# Mutating a minibinder against RimM

The target was ribosome maturation factor RimM from Slackia.

Target sequence: MTRRWADVAELIATQGLKGRLVARSVRGLPFLLHEGLTVHFVPPTLDGPRTASVRSVQHLGSQEYAVQFSGVSKRDTAELLTGSHCLVARADLPDDFEDIVRSSAEYLSGFLVVDEVLGDIGTISDVREMPAQDLLVVTAPGGEVLVPFVEDFIVEFDDAERVLYMDLPDGLVDPGVLDESSEKEDA

Starting binder: PTFEERLRAYQRQFDAQVERDAPYEDWENLWMDVYDLLEEAQAAGSPAAPAVERLLSRVEVRLQ

Structure prediction before any mutation:
Amino acid sequence: MTRRWADVAELIATQGLKGRLVARSVRGLPFLLHEGLTVHFVPPTLDGPRTASVRSVQHLGSQEYAVQFSGVSKRDTAELLTGSHCLVARADLPDDFEDIVRSSAEYLSGFLVVDEVLGDIGTISDVREMPAQDLLVVTAPGGEVLVPFVEDFIVEFDDAERVLYMDLPDGLVDPGVLDESSEKEDA
Amino acid sequence: PTFEERLRAYQRQFDAQVERDAPYEDWENLWMDVYDLLEEAQAAGSPAAPAVERLLSRVEVRLQ
Repeated sequence: MTRRWADVAELIATQGLKGRLVARSVRGLPFLLHEGLTVHFVPPTLDGPRTASVRSVQHLGSQEYAVQFSGVSKRDTAELLTGSHCLVARADLPDDFEDIVRSSAEYLSGFLVVDEVLGDIGTISDVREMPAQDLLVVTAPGGEVLVPFVEDFIVEFDDAERVLYMDLPDGLVDPGVLDESSEKEDA
Repeated sequence: PTFEERLRAYQRQFDAQVERDAPYEDWENLWMDVYDLLEEAQAAGSPAAPAVERLLSRVEVRLQ
């Protein structure tokens, strides 16, 4: 099911006395807050703002960003928001937002890879970034399998069931790595 | 759809999310949707508003 709202950041600390907040992306996403975005804070806090717009963003280093929100001009107000997440309407995010999410190792981890010919391959445990293309690290019964993460091999994402359907070239996956000894003996 | 019909749909969504042990982001989205329904029901003077508010409170427990 497509969500109307995307959780894109967590507010982890205040910075300074003028209401800035330190934010970090959730789930391995790139940092998506930028000037002009409307943000909803969830869970809400008593006396805290529920909604604001982003006024400025400054990279602090590593994966942390200082964000100034409209109406959040003092540290006491900002302190009410620590621990909350920033939700953004899907319509306000890039057209390719789902592709951005679906490229994240944290999002993909736990997806079952199912090939049109070979059937169940295994569960994604990591994404290995490579210059030409990313590789899915897939845990199969017989060991790890490296699967190219390219659009040409992707048939469908089932985000709700956490299944990635693929059409992999012949020979890319050794069928022997997919067999448990009991399954072969039963055939 | 009426306010009552929309409320029942969100109640079914709540129950489905419990059954499948839905991720945190699904609870955040449900909260936003039920909050919007509550504001609409209150603005319209709908008798459904108290029941929508009770559902919103149940969703808030899941966000803790």

All structures and binding effects described here were computed, not measured.

## E25D and D26H

With E25D and D26H in the binder's second helix, the modelled interface deteriorated sharply from the starting design. Both original acids had formed salt bridges with target R3, and E25 also reached target R27. Shortening one and neutralizing the other probably undermined this pairing, and no reliable pose emerged.

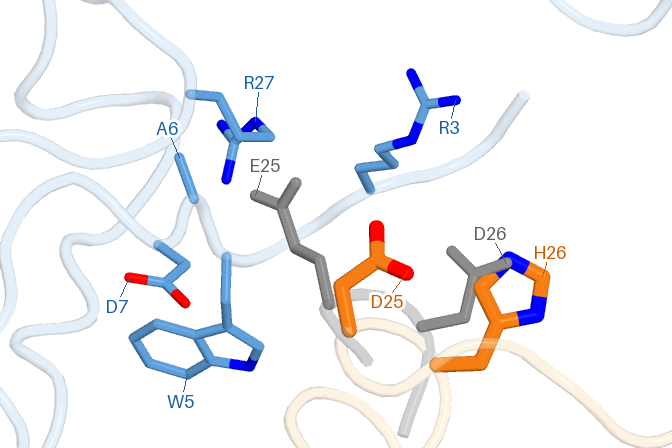
E25D and D26H near target R3 and R27, with old side chains gray, new ones orange and target residues blue. These views use one predicted model apiece and draw its polar contacts as dashes; the text goes by what most predictions agree on, which may be fewer bonds.

## E28K, M32Q and Y35W

These helix 2 mutations caused a large deterioration, leaving the binder's placement uncertain. Binder E28 had lain against target D7, V42 and L87, and M32 against target W5, H40, V42 and L87, while Y35 hydrogen-bonded to target R50. Polar glutamine may have suited the largely hydrophobic patch poorly, though its effect was not isolated.

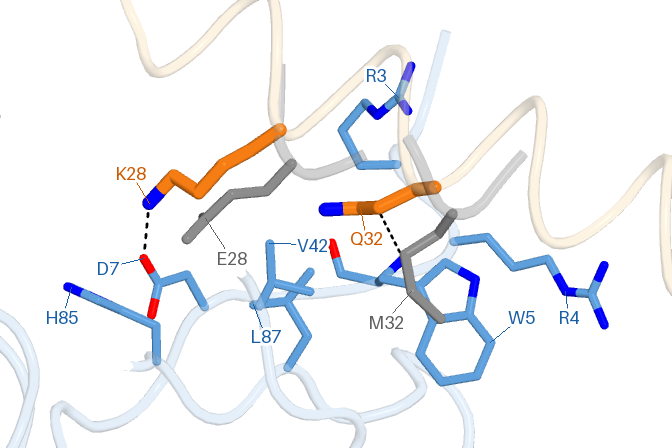
M32Q and E28K beside target W5, D7, V42 and L87.

## E28R, M32H and Y35R

The modelled interface deteriorated severely with E28R, M32H and Y35R, and no dependable pose was found. Arginine at 28 might have complemented target D7, but arginine at 35 risked repelling target R50, and histidine lacked methionine's flexible, nonpolar chain.

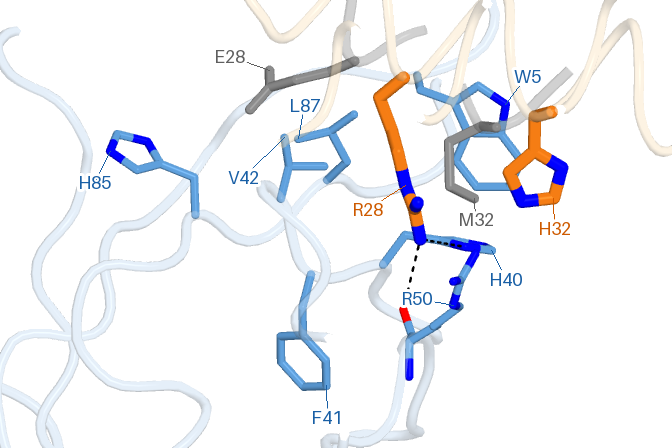
E28R and M32H with target W5, H40, V42 and L87.

## W31F and Y35Q

W31F and Y35Q in helix 2 improved the modelled interface, and this mutant became the incumbent, the best design so far. Binder F31 kept tryptophan's contacts with target V42 and P44, and Q35 preserved the hydrogen bond to target R50. Binder L63 in helix 3 newly met target V42 and P43, perhaps because the smaller side chains allowed a closer approach.

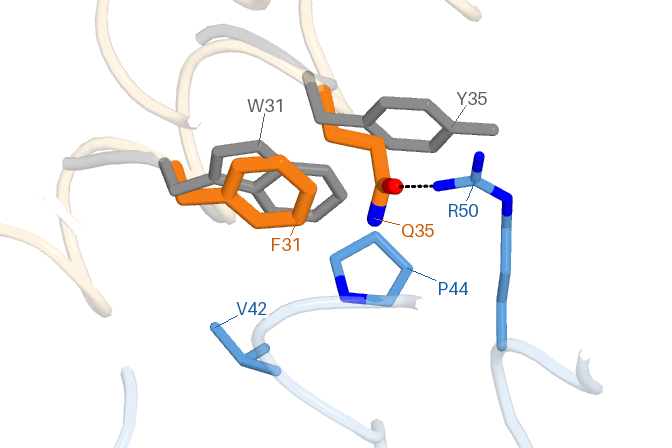
W31F and Y35Q near target V42, P44 and R50.

## D33E, S57G and E60H

The modelled interface improved with these three mutations, which were carried forward. The longer binder E33 retained the salt bridge to target R4 and rested against R4 and W5, giving up a hydrogen bond to W5. In helix 3, H60 settled against target P43, whereas E60 had only grazed P44. Binder position 57 had no steady contact before or after.

Elsewhere, binder Y24 met target H85 and binder E39 paired with target R50, while Q35 lost its hydrogen bond and L63 left target V42. No single mutation could be credited.

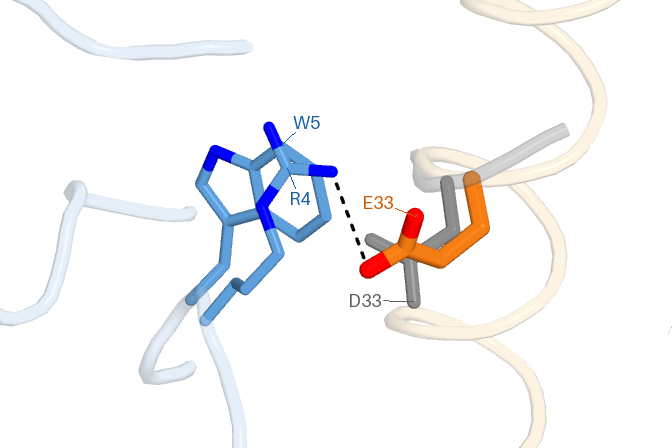
D33E beside target R4 and W5.

## Y24R, N29V and V61A

Y24R, N29V and V61A left the modelled interface essentially unchanged, so the incumbent stayed. In helix 2, R24 added a hydrogen bond to target H85. Binder V29 still lay against target R3 and W5 but could not make asparagine's hydrogen bonds to the target backbone. Position 61 in helix 3 made no lasting contact. Gains and losses may have cancelled.

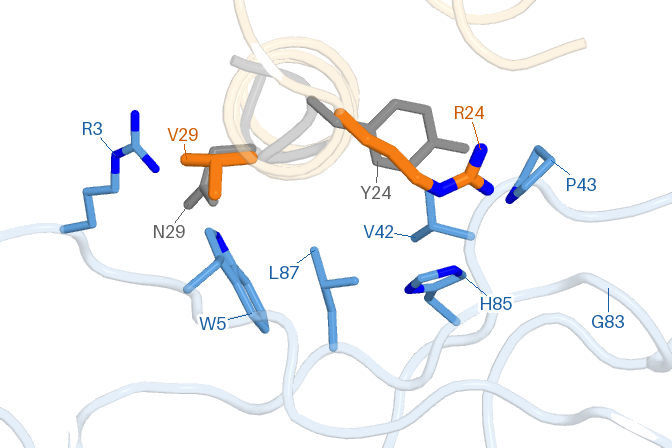
N29V and Y24R with target R3, W5 and H85.

## E25D and M32Y

A large deterioration followed E25D and M32Y. The shorter binder D25 lost the salt bridges to target R3 and R27 and a hydrogen bond to the backbone of target D7. Binder Y32 left target V42 and hydrogen-bonded to the backbone of target F41 and R50, and the binder shifted. The new contacts apparently could not compensate.

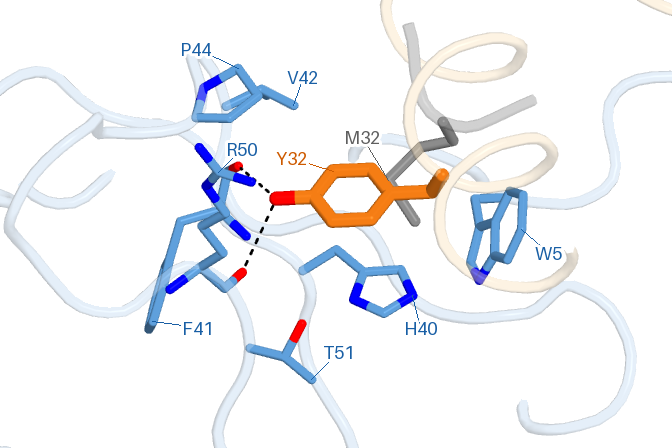
M32Y among target W5, H40, F41 and R50.

## E28H, Q35W and H60M

The modelled interface deteriorated greatly in this mutant, which could not be placed with confidence. Binder E28 had adjoined target D7, Q35 had skimmed target P44 and R50, and H60 had rested on target P43. Tryptophan might have crowded the interface edge, but the cause remained unresolved.

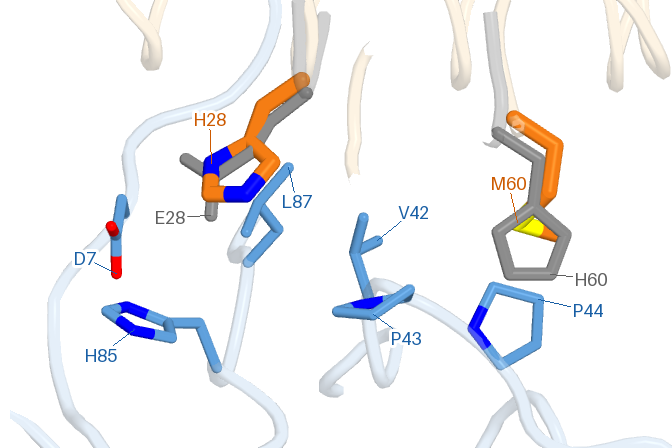
E28H and H60M near target D7, V42 and P43.

## Y24N, N29F and L63Y

Together, Y24N, N29F and L63Y brought a severe deterioration and no trustworthy pose. The mutations removed the ring that met target H85, replaced the amide that bonded to the backbone of target R4 and W5, and enlarged the residue on target P43. Crowding by the new aromatic rings was one possible cause.

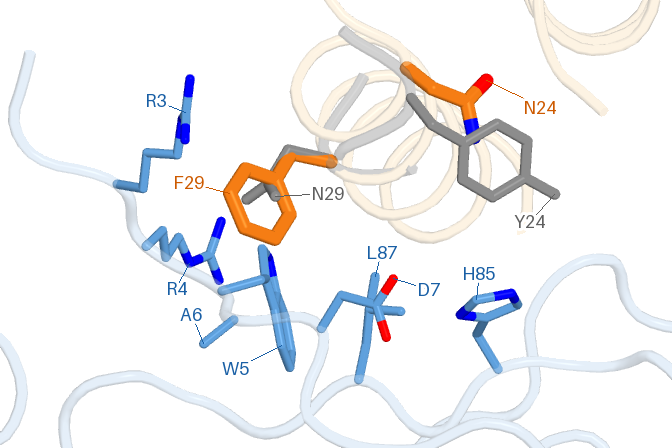
N29F and Y24N with target R4, W5 and H85.

## P23I, D26E and E33D

With P23I, D26E and E33D, the modelled interface deteriorated. Binder loop position 23 still only brushed target R3, and E26 kept the salt bridge to that arginine. Binder D33 retained its pairing with target R4 but no longer lay against R4 and W5, and binder N29 lost a hydrogen bond to R4's backbone. Glutamate's extra reach at 33 thus seemed useful in this incumbent.

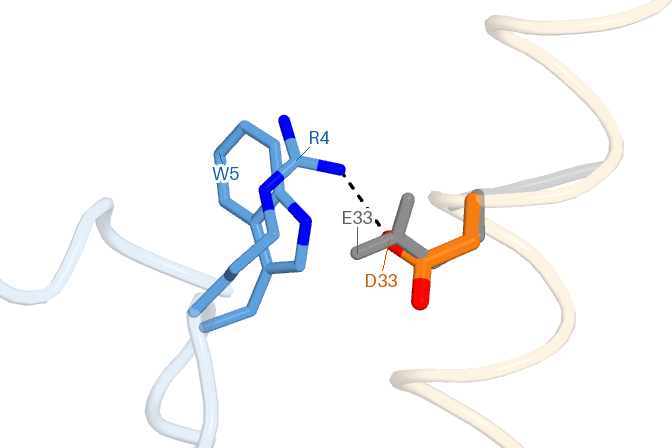
E33D next to target R4 and W5.

## N29Q, M32A and V59I

This combination made the modelled interface deteriorate sharply, with no credible pose. Alanine probably could not cover target W5, H40 and V42 as binder M32 had, and the longer Q29 may have misplaced the amide that bonded to the target backbone. V59 in helix 3 had made no steady contact.

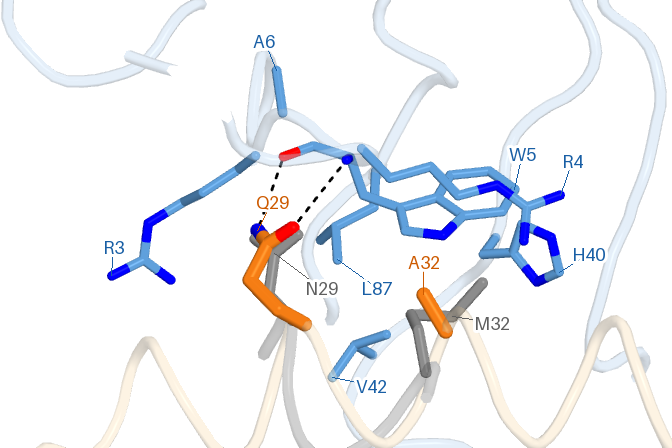
N29Q and M32A near target R4, W5, H40 and V42.

## E28L, N29V and E39D

E28L, N29V and E39D, all in helix 2, improved the modelled interface and gave a new incumbent. Leucine removed a negative charge beside target D7, kept the contacts with target V42 and L87, and added target H85. Binder M32 also reached target L87, and binder D36 hydrogen-bonded to target W5.

In exchange, binder positions 25 and 29 lost their hydrogen bonds to the target backbone, and D39 no longer paired with target R50. Relief of charge repulsion plausibly contributed, although E28L was never tested alone.

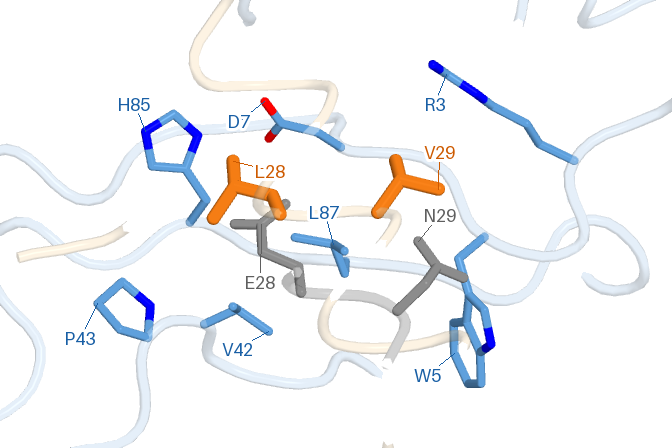
E28L and N29V with target W5, D7, V42, H85 and L87.

## R20H, Y24V and V29M

The modelled interface deteriorated markedly under R20H, Y24V and V29M. Binder V24 lost contact with target H85, and H20 in helix 1 lost a marginal contact with target A160. Binder M29 spread onto target A6, D7 and L87, so touching more of the target did not ensure a better design.

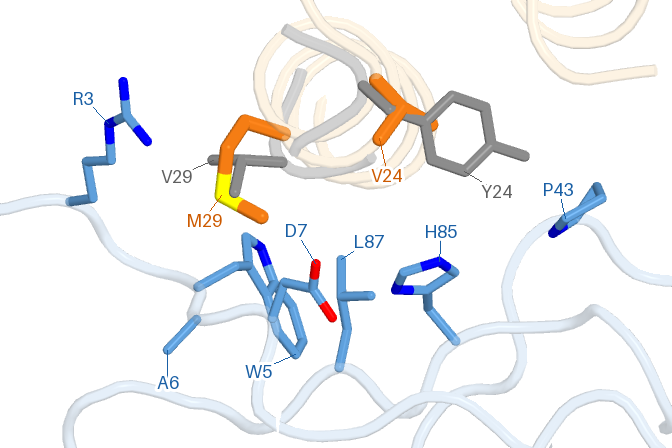
V29M and Y24V beside target W5, A6, D7 and H85.

## L28K, V29Q and M32A

These mutations produced a severe deterioration, and the pose became unreliable. All three replaced nonpolar binder side chains that together covered target W5, V42 and L87. Any attraction between lysine and target D7 was presumably too little to repay that loss.

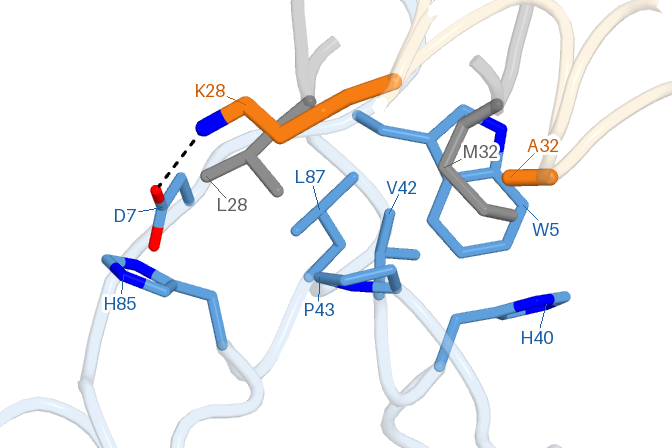
L28K and M32A among target W5, D7, V42 and L87.

## M32Q and D36N

M32Q and D36N made the modelled interface deteriorate greatly. Binder Q32 lost target V42, while neutral N36 in helix 2 gave up the salt bridge to target R4 and the hydrogen bond to target W5. A new bridge between binder D39 and target R50 did not compensate. Both mutations roughly preserved size, suggesting that polarity and charge mattered.

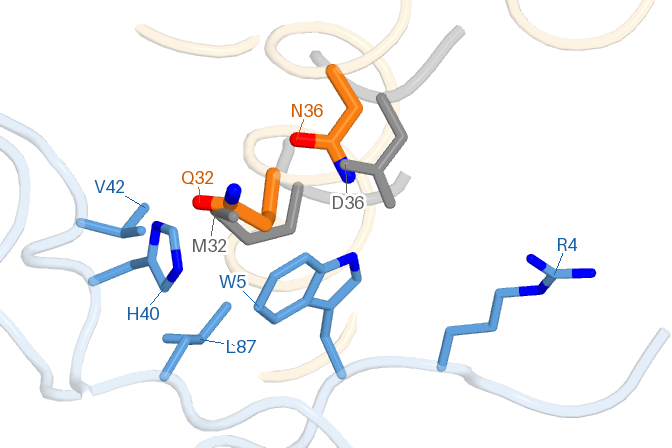
M32Q and D36N near target R4, W5 and V42.

## R20A, L28F and Q35M

The outcome of R20A, L28F and Q35M was a large deterioration. Binder F28 touched the same target residues as leucine, and positions 20 and 35 had been peripheral. However, binder Y24 left target H85, and binder H60 replaced L63 on target P43. The bulkier ring may have disturbed its neighbors, though the contacts did not clearly explain so large an effect.

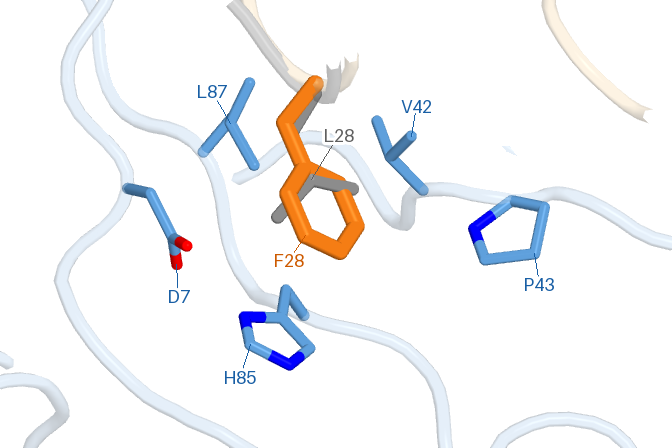
L28F with target D7, V42, H85 and L87.

## E25N, E33R and L63F

The modelled interface deteriorated steeply with E25N, E33R and L63F, and no convincing pose remained. Asparagine removed the charge that paired with target R3 and R27, while arginine added positive charge near target R4. Poorer charge matching was a likely cause, though the larger residue facing target P43 could have contributed.

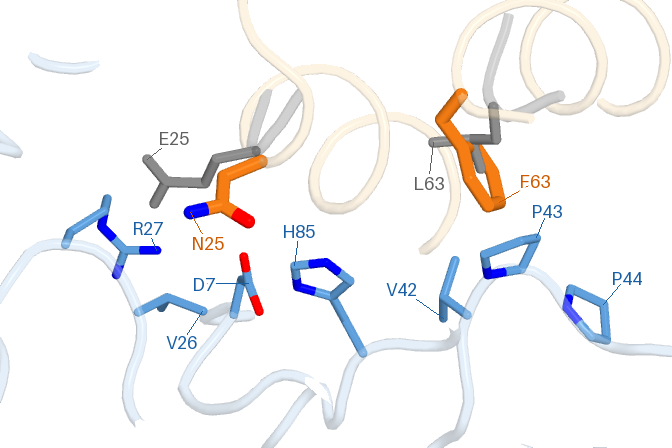
E25N and L63F, overlaid on the incumbent's pose, near target R27 and P43.

## R20F, D26L and V29S

R20F, D26L and V29S led to a large deterioration of the modelled interface. Binder L26 could not form the salt bridge to target R3, and binder E25 lost its bridge to target R27. The small, polar S29 only skimmed target R3, W5 and L87, and F20 made no steady contact. A regained bridge between binder E33 and target R4 was evidently insufficient.

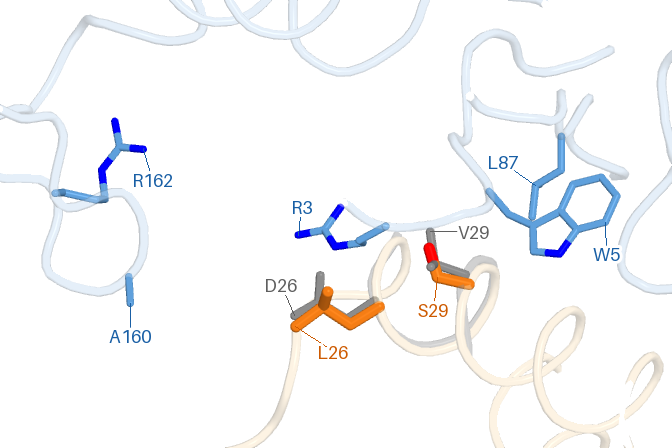
V29S and D26L beside target R3, W5 and L87.

## The final design

The best design was the incumbent formed by E28L, N29V and E39D, which also carried W31F, Y35Q, D33E, S57G and E60H. Its interface was confidently predicted and greatly improved over the start.

Final sequence: PTFEERLRAYQRQFDAQVERDAPYEDWLVLFMEVQDLLDEAQAAGSPAAPAVERLLGRVHVRLQ

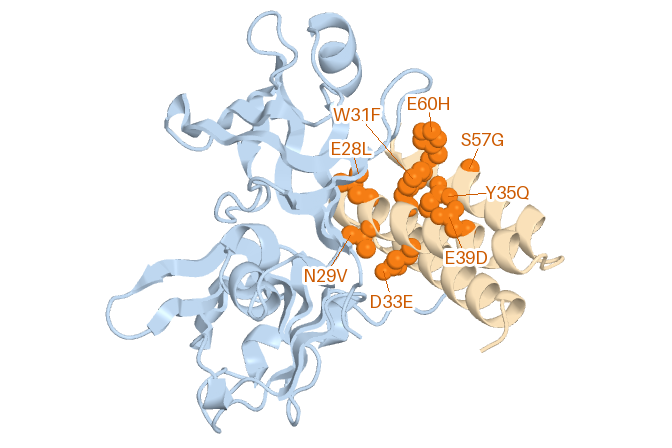
The final complex, with RimM pale blue, the binder pale orange and mutated side chains as orange spheres.

## What RimM wanted from a binder

The predictions favored a nonpolar center on binder helix 2, with L28, V29, F31 and M32 covering the target's strand residues W5, H40, V42 and L87 and the adjacent loop residue P44. Every mutant that replaced M32 fared far worse, although each carried other mutations.

Around that center, they favored acids facing the target's loop arginines: binder E25 for R3 and R27, D26 for R3, and D36 for R4. At the edges, the ring of binder Y24 met target H85, while binder H60 and L63 in helix 3 rested on target P44 and P43.

The predictions disfavored combinations that neutralized those acids, shortened E25, or put positive charge at binder positions 28, 33 or 35. Small, polar or aromatic replacements for M32, and bulkier side chains at 28 or 29, also accompanied large losses in predicted binding.